# Mutating a minibinder against a Mesorhizobium peptidase S9A domain protein

The starting design is a 63-residue minibinder that rests its first helix and first two strands against a surface made largely of loops. Its target is a peptidase S9A N-terminal domain-containing protein from an unclassified Mesorhizobium.

Target sequence: MRVLFIALAFLSLTQAATAEPLTYTNERFGTSATFPADIFTQQQEPPENGDGLTWQSADGASLAIFGSYNALDETPRSRQATAKAAGERELTYSKAGKNWLVLSGFEGNVVFYERYLFGASGTVHGLVLKYPRSHKAKYDPLTGKIATSLKGP

Starting design: MILRFEKPAGKLKEYPVESLSEAINILRYVVETAKIEAQEAEFGDYTLVVDADGEATLTPRDN

Co-folded model of the target and the binder:
Amino acid sequence: MRVLFIALAFLSLTQAATAEPLTYTNERFGTSATFPADIFTQQQEPPENGDGLTWQSADGASLAIFGSYNALDETPRSRQATAKAAGERELTYSKAGKNWLVLSGFEGNVVFYERYLFGASGTVHGLVLKYPRSHKAKYDPLTGKIATSLKGP
Amino acid sequence: MILRFEKPAGKLKEYPVESLSEAINILRYVVETAKIEAQEAEFGDYTLVVDADGEATLTPRDN
């Protein structure tokens, strides 16, 4: 009995060392990102428009990866200004680069992190990561790697 | 299906869309983000208008 428990503990450690990265690529917009599929296990129903997908984790996180038309000819700085002016959520960080934008903060007890790439084709590629404030220790270290994997034309 | 509209002082935009609901959502984003009272677009044989409350109206195109 104790030998089986020790063996299960070793298998448990082996299991924790095996990450399963998944790269999603949206066929319509070419938007792609890579994330730990052993954490974001619950793929949601595809939207009718085929513009992206959302996954959920067992502990209340969500990850959305999508493309969209840049219908307002926005720049990273113009979208940043709009987000700062909205005032609907606690925006604690924003940074605009040449063709990208990052927004993060809080919606009550939910952490949000958003990254947008402004593609040459007039597409905006988006990634939205949300998780409970109580789970920041788990998800904060994952956010940068997932977000920087975002690509699109 | 093609959603076709012109921004104030802007260029004509044409977007292939998969549904009426996608077309409405694009115009809702435009209205909300640009803070305008309404956005008008061509959508097939209809004029589509979305207002600041997010309400969509279809009327037959006269052209």

The binder's helix gathers around the target's Leu72, its second strand lies along the target's Tyr69 and Ala71, and salt bridges reach the target's Arg28 and Asp73. All structures and binding outcomes here are predictions, with no experiments behind them.

Each mutant is made from, and compared with, the best design so far, called the working design. Mutated positions always belong to the binder.

## 1. Y29F

Tyr29, on the helix, packs against the target's Leu72 and Glu74 and hydrogen-bonds to Glu74 and Arg79. Is Y29F likely to reinforce the interaction?

Result: No, it is likely to undermine it severely. No reliable binding pose emerges, suggesting that the hydroxyl's hydrogen bonds anchor the helix.

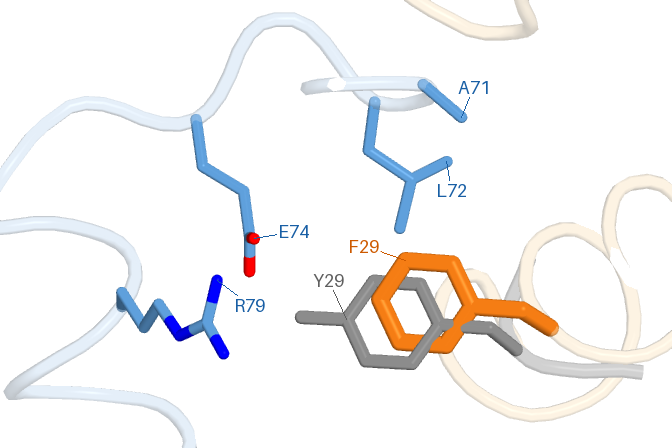
Y29F, with the old side chain gray, the new one orange, and target Ala71, Leu72, Glu74 and Arg79 blue. Dashes in these pictures mark polar contacts in a single prediction; only those that persist from model to model count as bonds in the text.

## 2. K13R

Lys13, on the second strand, forms a salt bridge with the target's Asp73. How would the binder fare with K13R?

Result: Likely on par with the working design, which stays. Arginine keeps the bridge, so either positive side chain seems adequate.

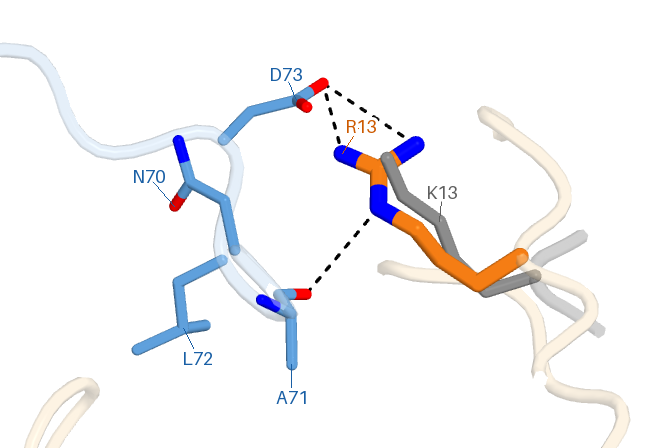
K13R beside target Asn70, Ala71, Leu72 and Asp73.

## 3. Y15I/Y29E

Tyr15, on the second strand, rests on the target's Tyr69 and Ala71, while Tyr29 bonds to target Glu74 and Arg79. True or false: Y15I/Y29E changes binding very little.

Result: False; predicted binding deteriorates. Ile15 keeps both partners, while Glu29 retains only target Leu72. The lost hydrogen bonds are a plausible cause, though neither mutation is tested alone.

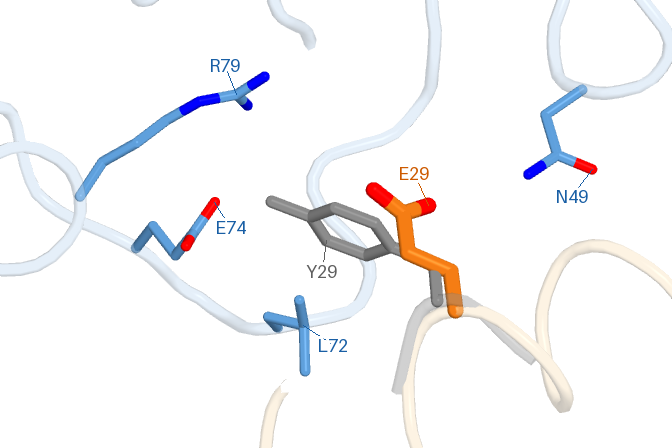
Y29E beside target Asn49, Leu72, Glu74 and Arg79.

## 4. E18R

Glu18, in the loop before the helix, leans on the target's Asn49. With E18R, would binding get stronger?

Result: Yes, it is predicted to strengthen, and E18R joins the working design. Arg18 packs against target Arg28 and Asn49 and hydrogen-bonds to the latter's backbone. These gains apparently outweigh having two positive charges close together.

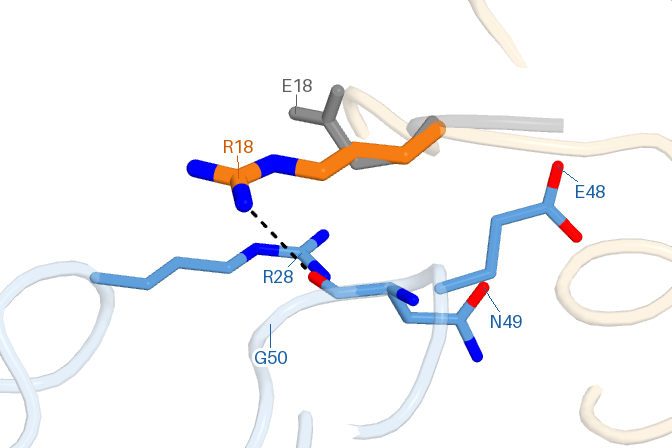
E18R beside target Arg28, Glu48, Asn49 and Gly50.

## 5. P16K

Pro16, on the second strand, makes backbone hydrogen bonds with the target's Arg28 and Tyr69. Is P16K favourable or unfavourable for binding?

Result: Unfavourable, as modelled. Those bonds persist, but binder Ser19 loses its hydrogen bond to target Asn49. Proline's rigidity may help position the surrounding interface.

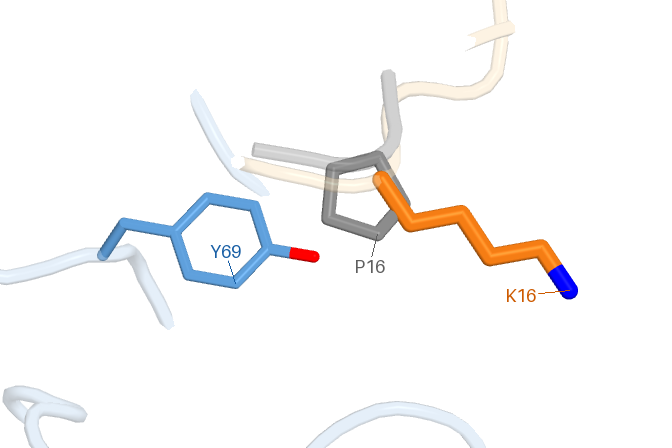
P16K beside target Tyr69.

## 6. Y29F

Tyr29 still hydrogen-bonds to the target's Glu74 and Arg79. With Arg18 now in the binder, what does Y29F do to affinity?

Result: Predicted affinity decreases sharply, again without a dependable pose. The improved loop does not appear to compensate for the missing hydroxyl.

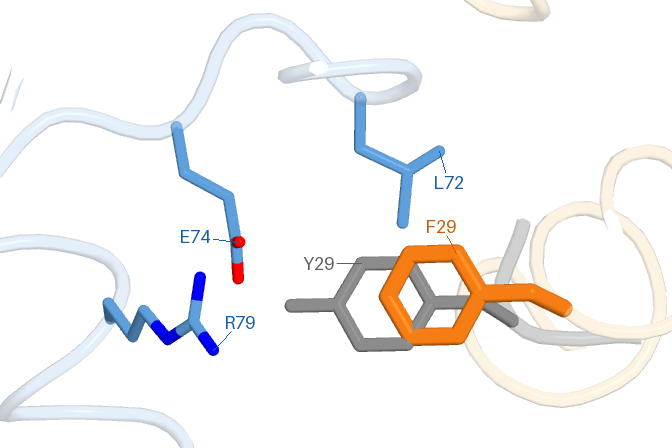
Y29F beside target Leu72, Glu74 and Arg79.

## 7. P16Y

Pro16 holds the target's Arg28 and Tyr69 through backbone bonds. Is P16Y likely to reinforce the interaction?

Result: No, it is likely to undermine it. The backbone bonds survive, but binder Tyr29 loses its bond to target Arg79. Two very different replacements both fall short, pointing to proline's restraint of the backbone.

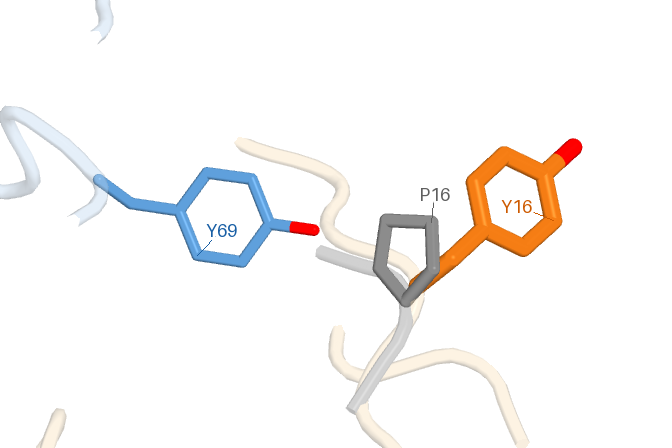
P16Y beside target Tyr69.

## 8. T33V/E40K

Thr33, on the helix, touches the target's Leu72; Glu40, on the third strand, has no lasting target contact. How would the binder fare with T33V/E40K?

Result: Likely better, and both mutations are carried forward. Val33 packs against target Leu72 and Thr82, while Lys40 remains unengaged. A methyl in place of a hydroxyl plausibly suits the neighbouring leucine, though the charge reversal could contribute.

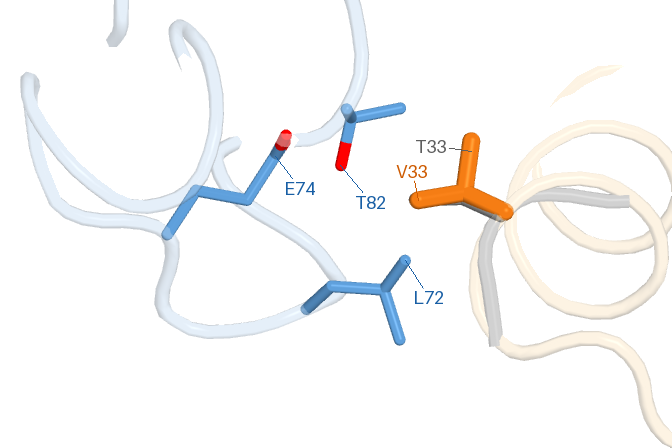
T33V beside target Leu72, Glu74 and Thr82.

## 9. Y29H

Tyr29 spans the target's Leu72, Glu74 and Arg79. True or false: Y29H changes binding very little.

Result: False; computed binding deteriorates greatly. His29 only grazes target Leu72 and Glu74, and binder Pro8 loses contact with that leucine. Histidine can hydrogen-bond but probably lacks tyrosine's reach.

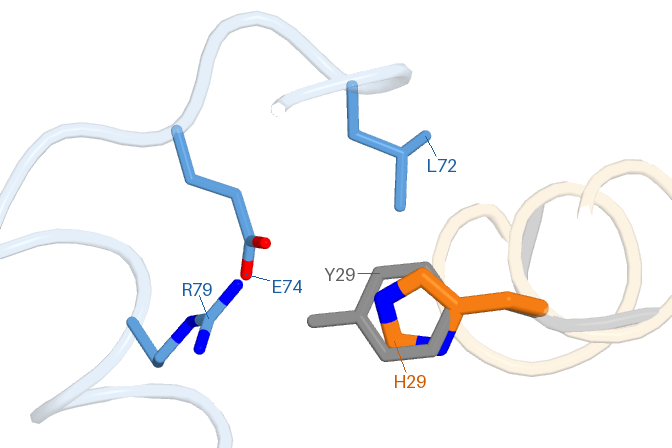
Y29H beside target Leu72, Glu74 and Arg79.

## 10. I26V

Ile26, on the helix, just brushes the target's Tyr69 and Ala71. With I26V, would binding get stronger?

Result: No, it is expected to weaken greatly. Val26 makes faint contact with target Asn49 and Ala71. Such slight contacts do not explain so large a loss.

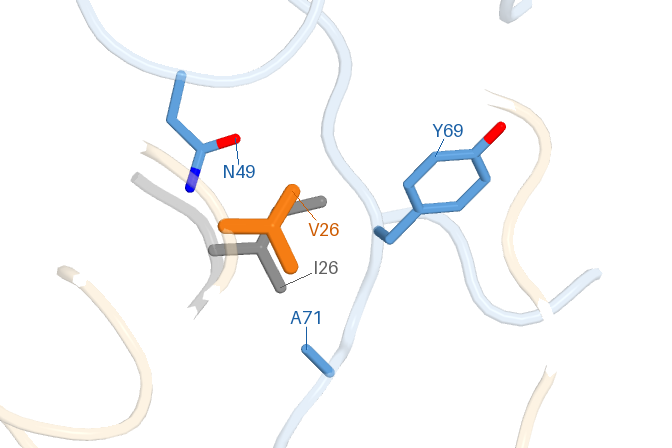
I26V beside target Asn49, Tyr69 and Ala71.

## 11. V30L/V33L

Val30 and Val33, a helical turn apart, both press on the target's Leu72. Is V30L/V33L favourable or unfavourable?

Result: Strongly unfavourable, by prediction. Both leucines touch target Leu72, but position 33 loses target Thr82. Binder Lys7 and Pro8 lose packing, while Lys11 and Lys13 gain bridges to target Asp73. Extra bulk at either position may shift the binder.

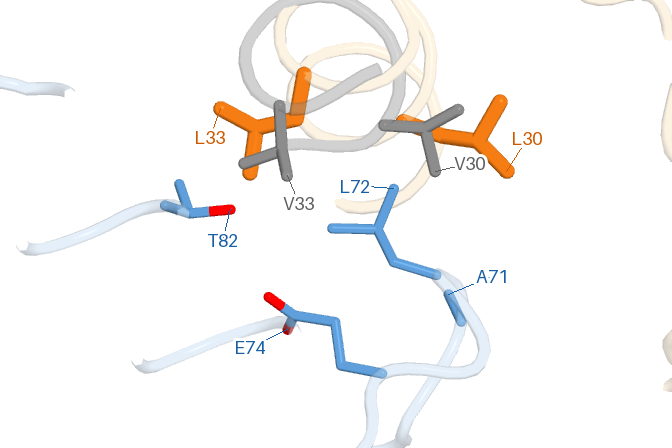
V30L/V33L beside target Ala71, Leu72, Glu74 and Thr82.

## 12. E22Q

Glu22, on the helix, forms a salt bridge with the target's Arg28 and touches its Asn49. How does E22Q affect affinity?

Result: Computed affinity decreases steeply, and the pose becomes uncertain. Glutamine has nearly the same shape, which implicates the lost negative charge.

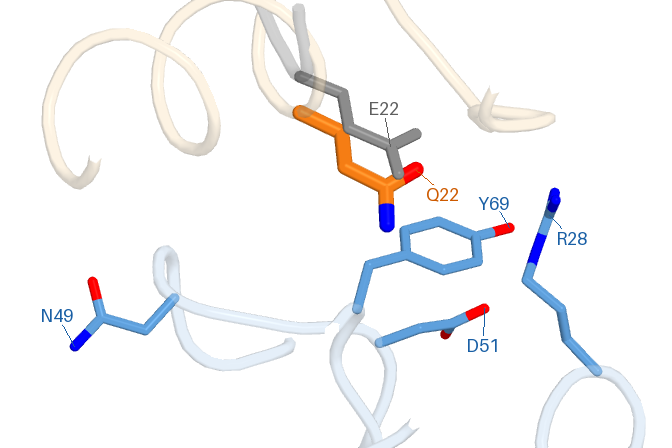
E22Q beside target Arg28, Asn49, Asp51 and Tyr69.

## 13. R18A

Arg18 lies against the target's Arg28 and Asn49, bonding to the latter's backbone. Is R18A likely to reinforce the interaction?

Result: No, it is likely to undermine it. Ala18 keeps only the packing against target Asn49, and binder Ser19 loses its bond there. Relieving charge repulsion apparently cannot repay the lost contacts.

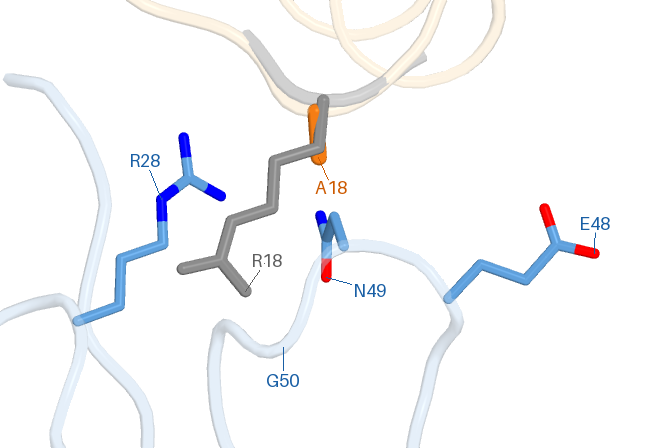
R18A beside target Arg28, Glu48, Asn49 and Gly50.

## 14. R18M/I26V

Arg18 engages the target's Arg28 and Asn49, while Ile26 skims target Tyr69 and Ala71. How would the binder fare with R18M/I26V?

Result: Likely far worse than the working design. Met18 touches target Asn49 without the hydrogen bond, and Val26 scarcely reaches target Ala71. I26V alone is very costly, so methionine's share is unclear.

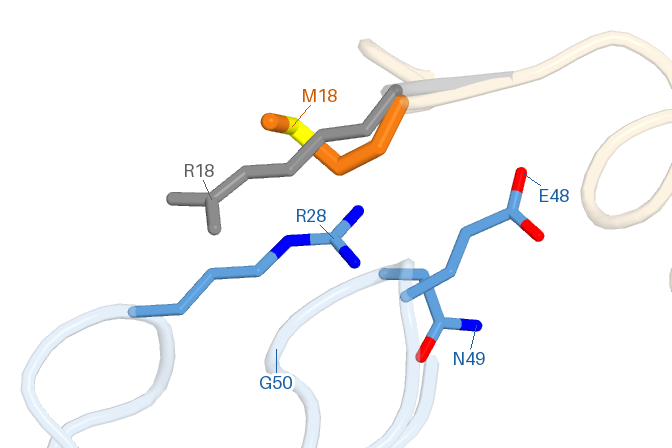
R18M beside target Arg28, Glu48, Asn49 and Gly50.

## 15. K7T

Lys7, on the first strand, hydrogen-bonds to the target's backbone at Asn70 and Ala71, packs against Ala71 and Asp73, and forms a salt bridge with Asp73. True or false: K7T changes binding very little.

Result: False; predicted binding improves greatly, and K7T is kept. Thr7 hardly meets target Ala71, and binder Pro8 leaves target Leu72. However, binder Lys13 now bridges to target Asp73, and binder Ala34 reaches Leu72. The shorter side chain may let the helix settle more snugly.

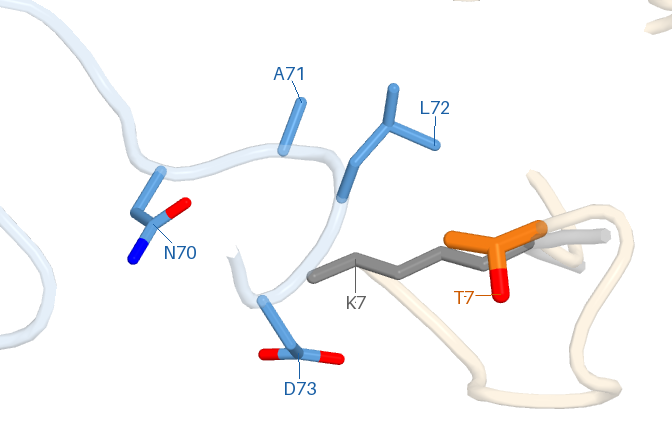
K7T beside target Asn70, Ala71, Leu72 and Asp73.

## 16. V33A

Val33 sits against the target's Leu72. With V33A, would binding get stronger?

Result: No, it is predicted to weaken instead. Ala33 only brushes target Leu72 and Thr82, probably being too small to fill the space.

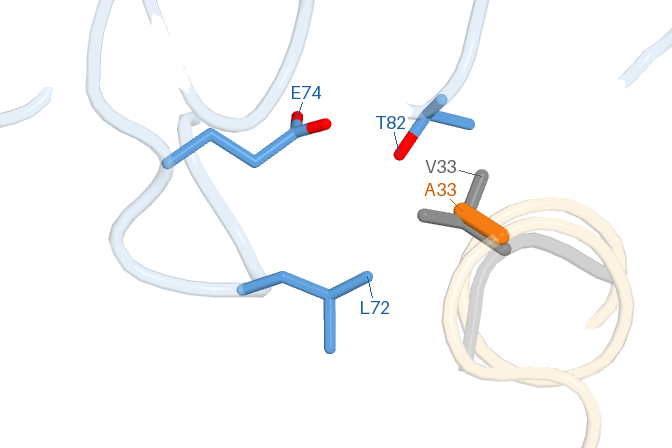
V33A beside target Leu72, Glu74 and Thr82.

## 17. V17R/R18L

Val17, on the second strand, grazes the target's Arg28. Arg18 contacts target Arg28 and Asn49 and now also forms a salt bridge with Glu27. Is V17R/R18L favourable or unfavourable?

Result: Highly unfavourable, as modelled. Arg17 gains a backbone bond with target Arg28, but Leu18 makes only faint contacts, and binder Pro16, Ser19 and Glu22 lose interactions. Losing Arg18 probably contributes, though the two effects cannot be separated.

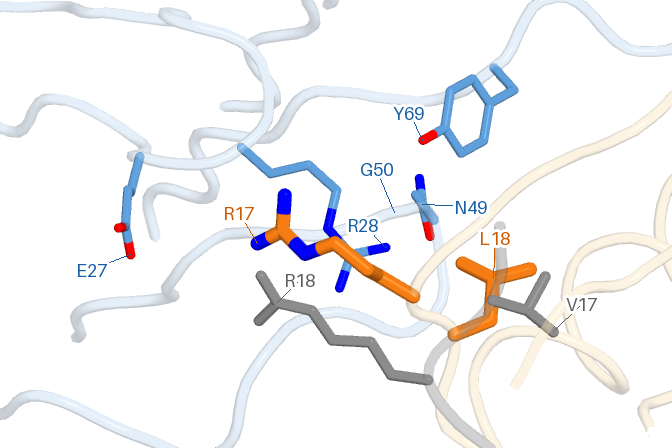
V17R/R18L beside target Glu27, Arg28, Asn49 and Tyr69.

## 18. E22M

Glu22 pairs with the target's Arg28 and rests on its Asn49. How does E22M affect affinity?

Result: Predicted affinity decreases. Met22 packs against target Phe29 and Tyr69, and binder Lys11 gains a bridge to target Asp73, but binder Arg18 and Ser19 lose their bonds to target Asn49. Nonpolar packing seems only a partial substitute for glutamate's salt bridge.

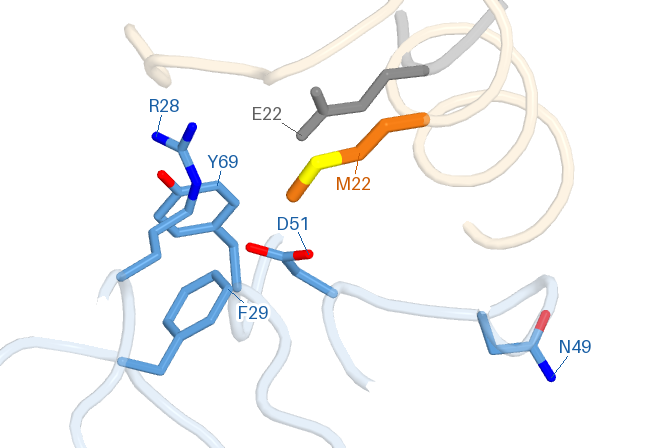
E22M beside target Arg28, Phe29, Asn49, Asp51 and Tyr69.

## The final design

The best design is mutant 15, carrying K7T/E18R/T33V/E40K. It is predicted to bind far better than the start, with a confidently modelled interface.

Final sequence: MILRFETPAGKLKEYPVRSLSEAINILRYVVEVAKIEAQKAEFGDYTLVVDADGEATLTPRDN

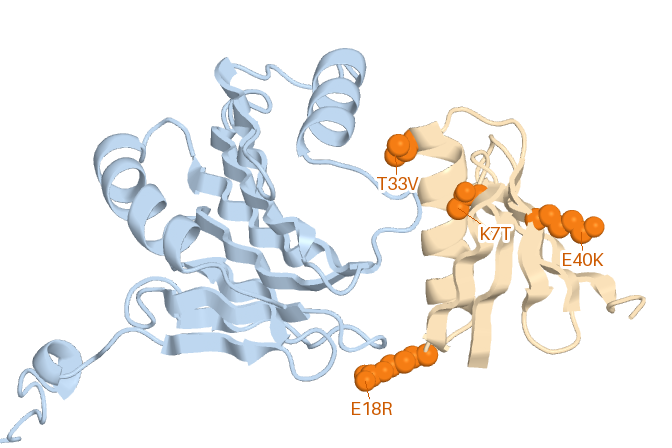
The final complex, with the target pale blue, the binder pale orange, and side chains that differ from the start as orange spheres.

## What does this target want from a binder?

Around the target's Leu72, the predictions favour compact nonpolar side chains on the binder's helix: Val30, Val33 and Ala34. Position 29 calls for tyrosine, which both packs there and hydrogen-bonds to target Glu74 and Arg79.

At the target's Arg28 and Asn49, they favour a negative glutamate at binder position 22 and an arginine at 18, which also reaches target Glu27. Binder Tyr15, Pro16 and Ile26 meet target Tyr69. Lysine or arginine at 13 can pair with target Asp73, while threonine at 7 is preferred to lysine despite touching less of the target.

The predictions argue against replacing the binder's Tyr29, Pro16 or Arg18, neutralising Glu22, shortening Ile26 or Val33, and enlarging positions 30 and 33 together. Even conservative mutations such as Y29F, E22Q and I26V carry large predicted costs.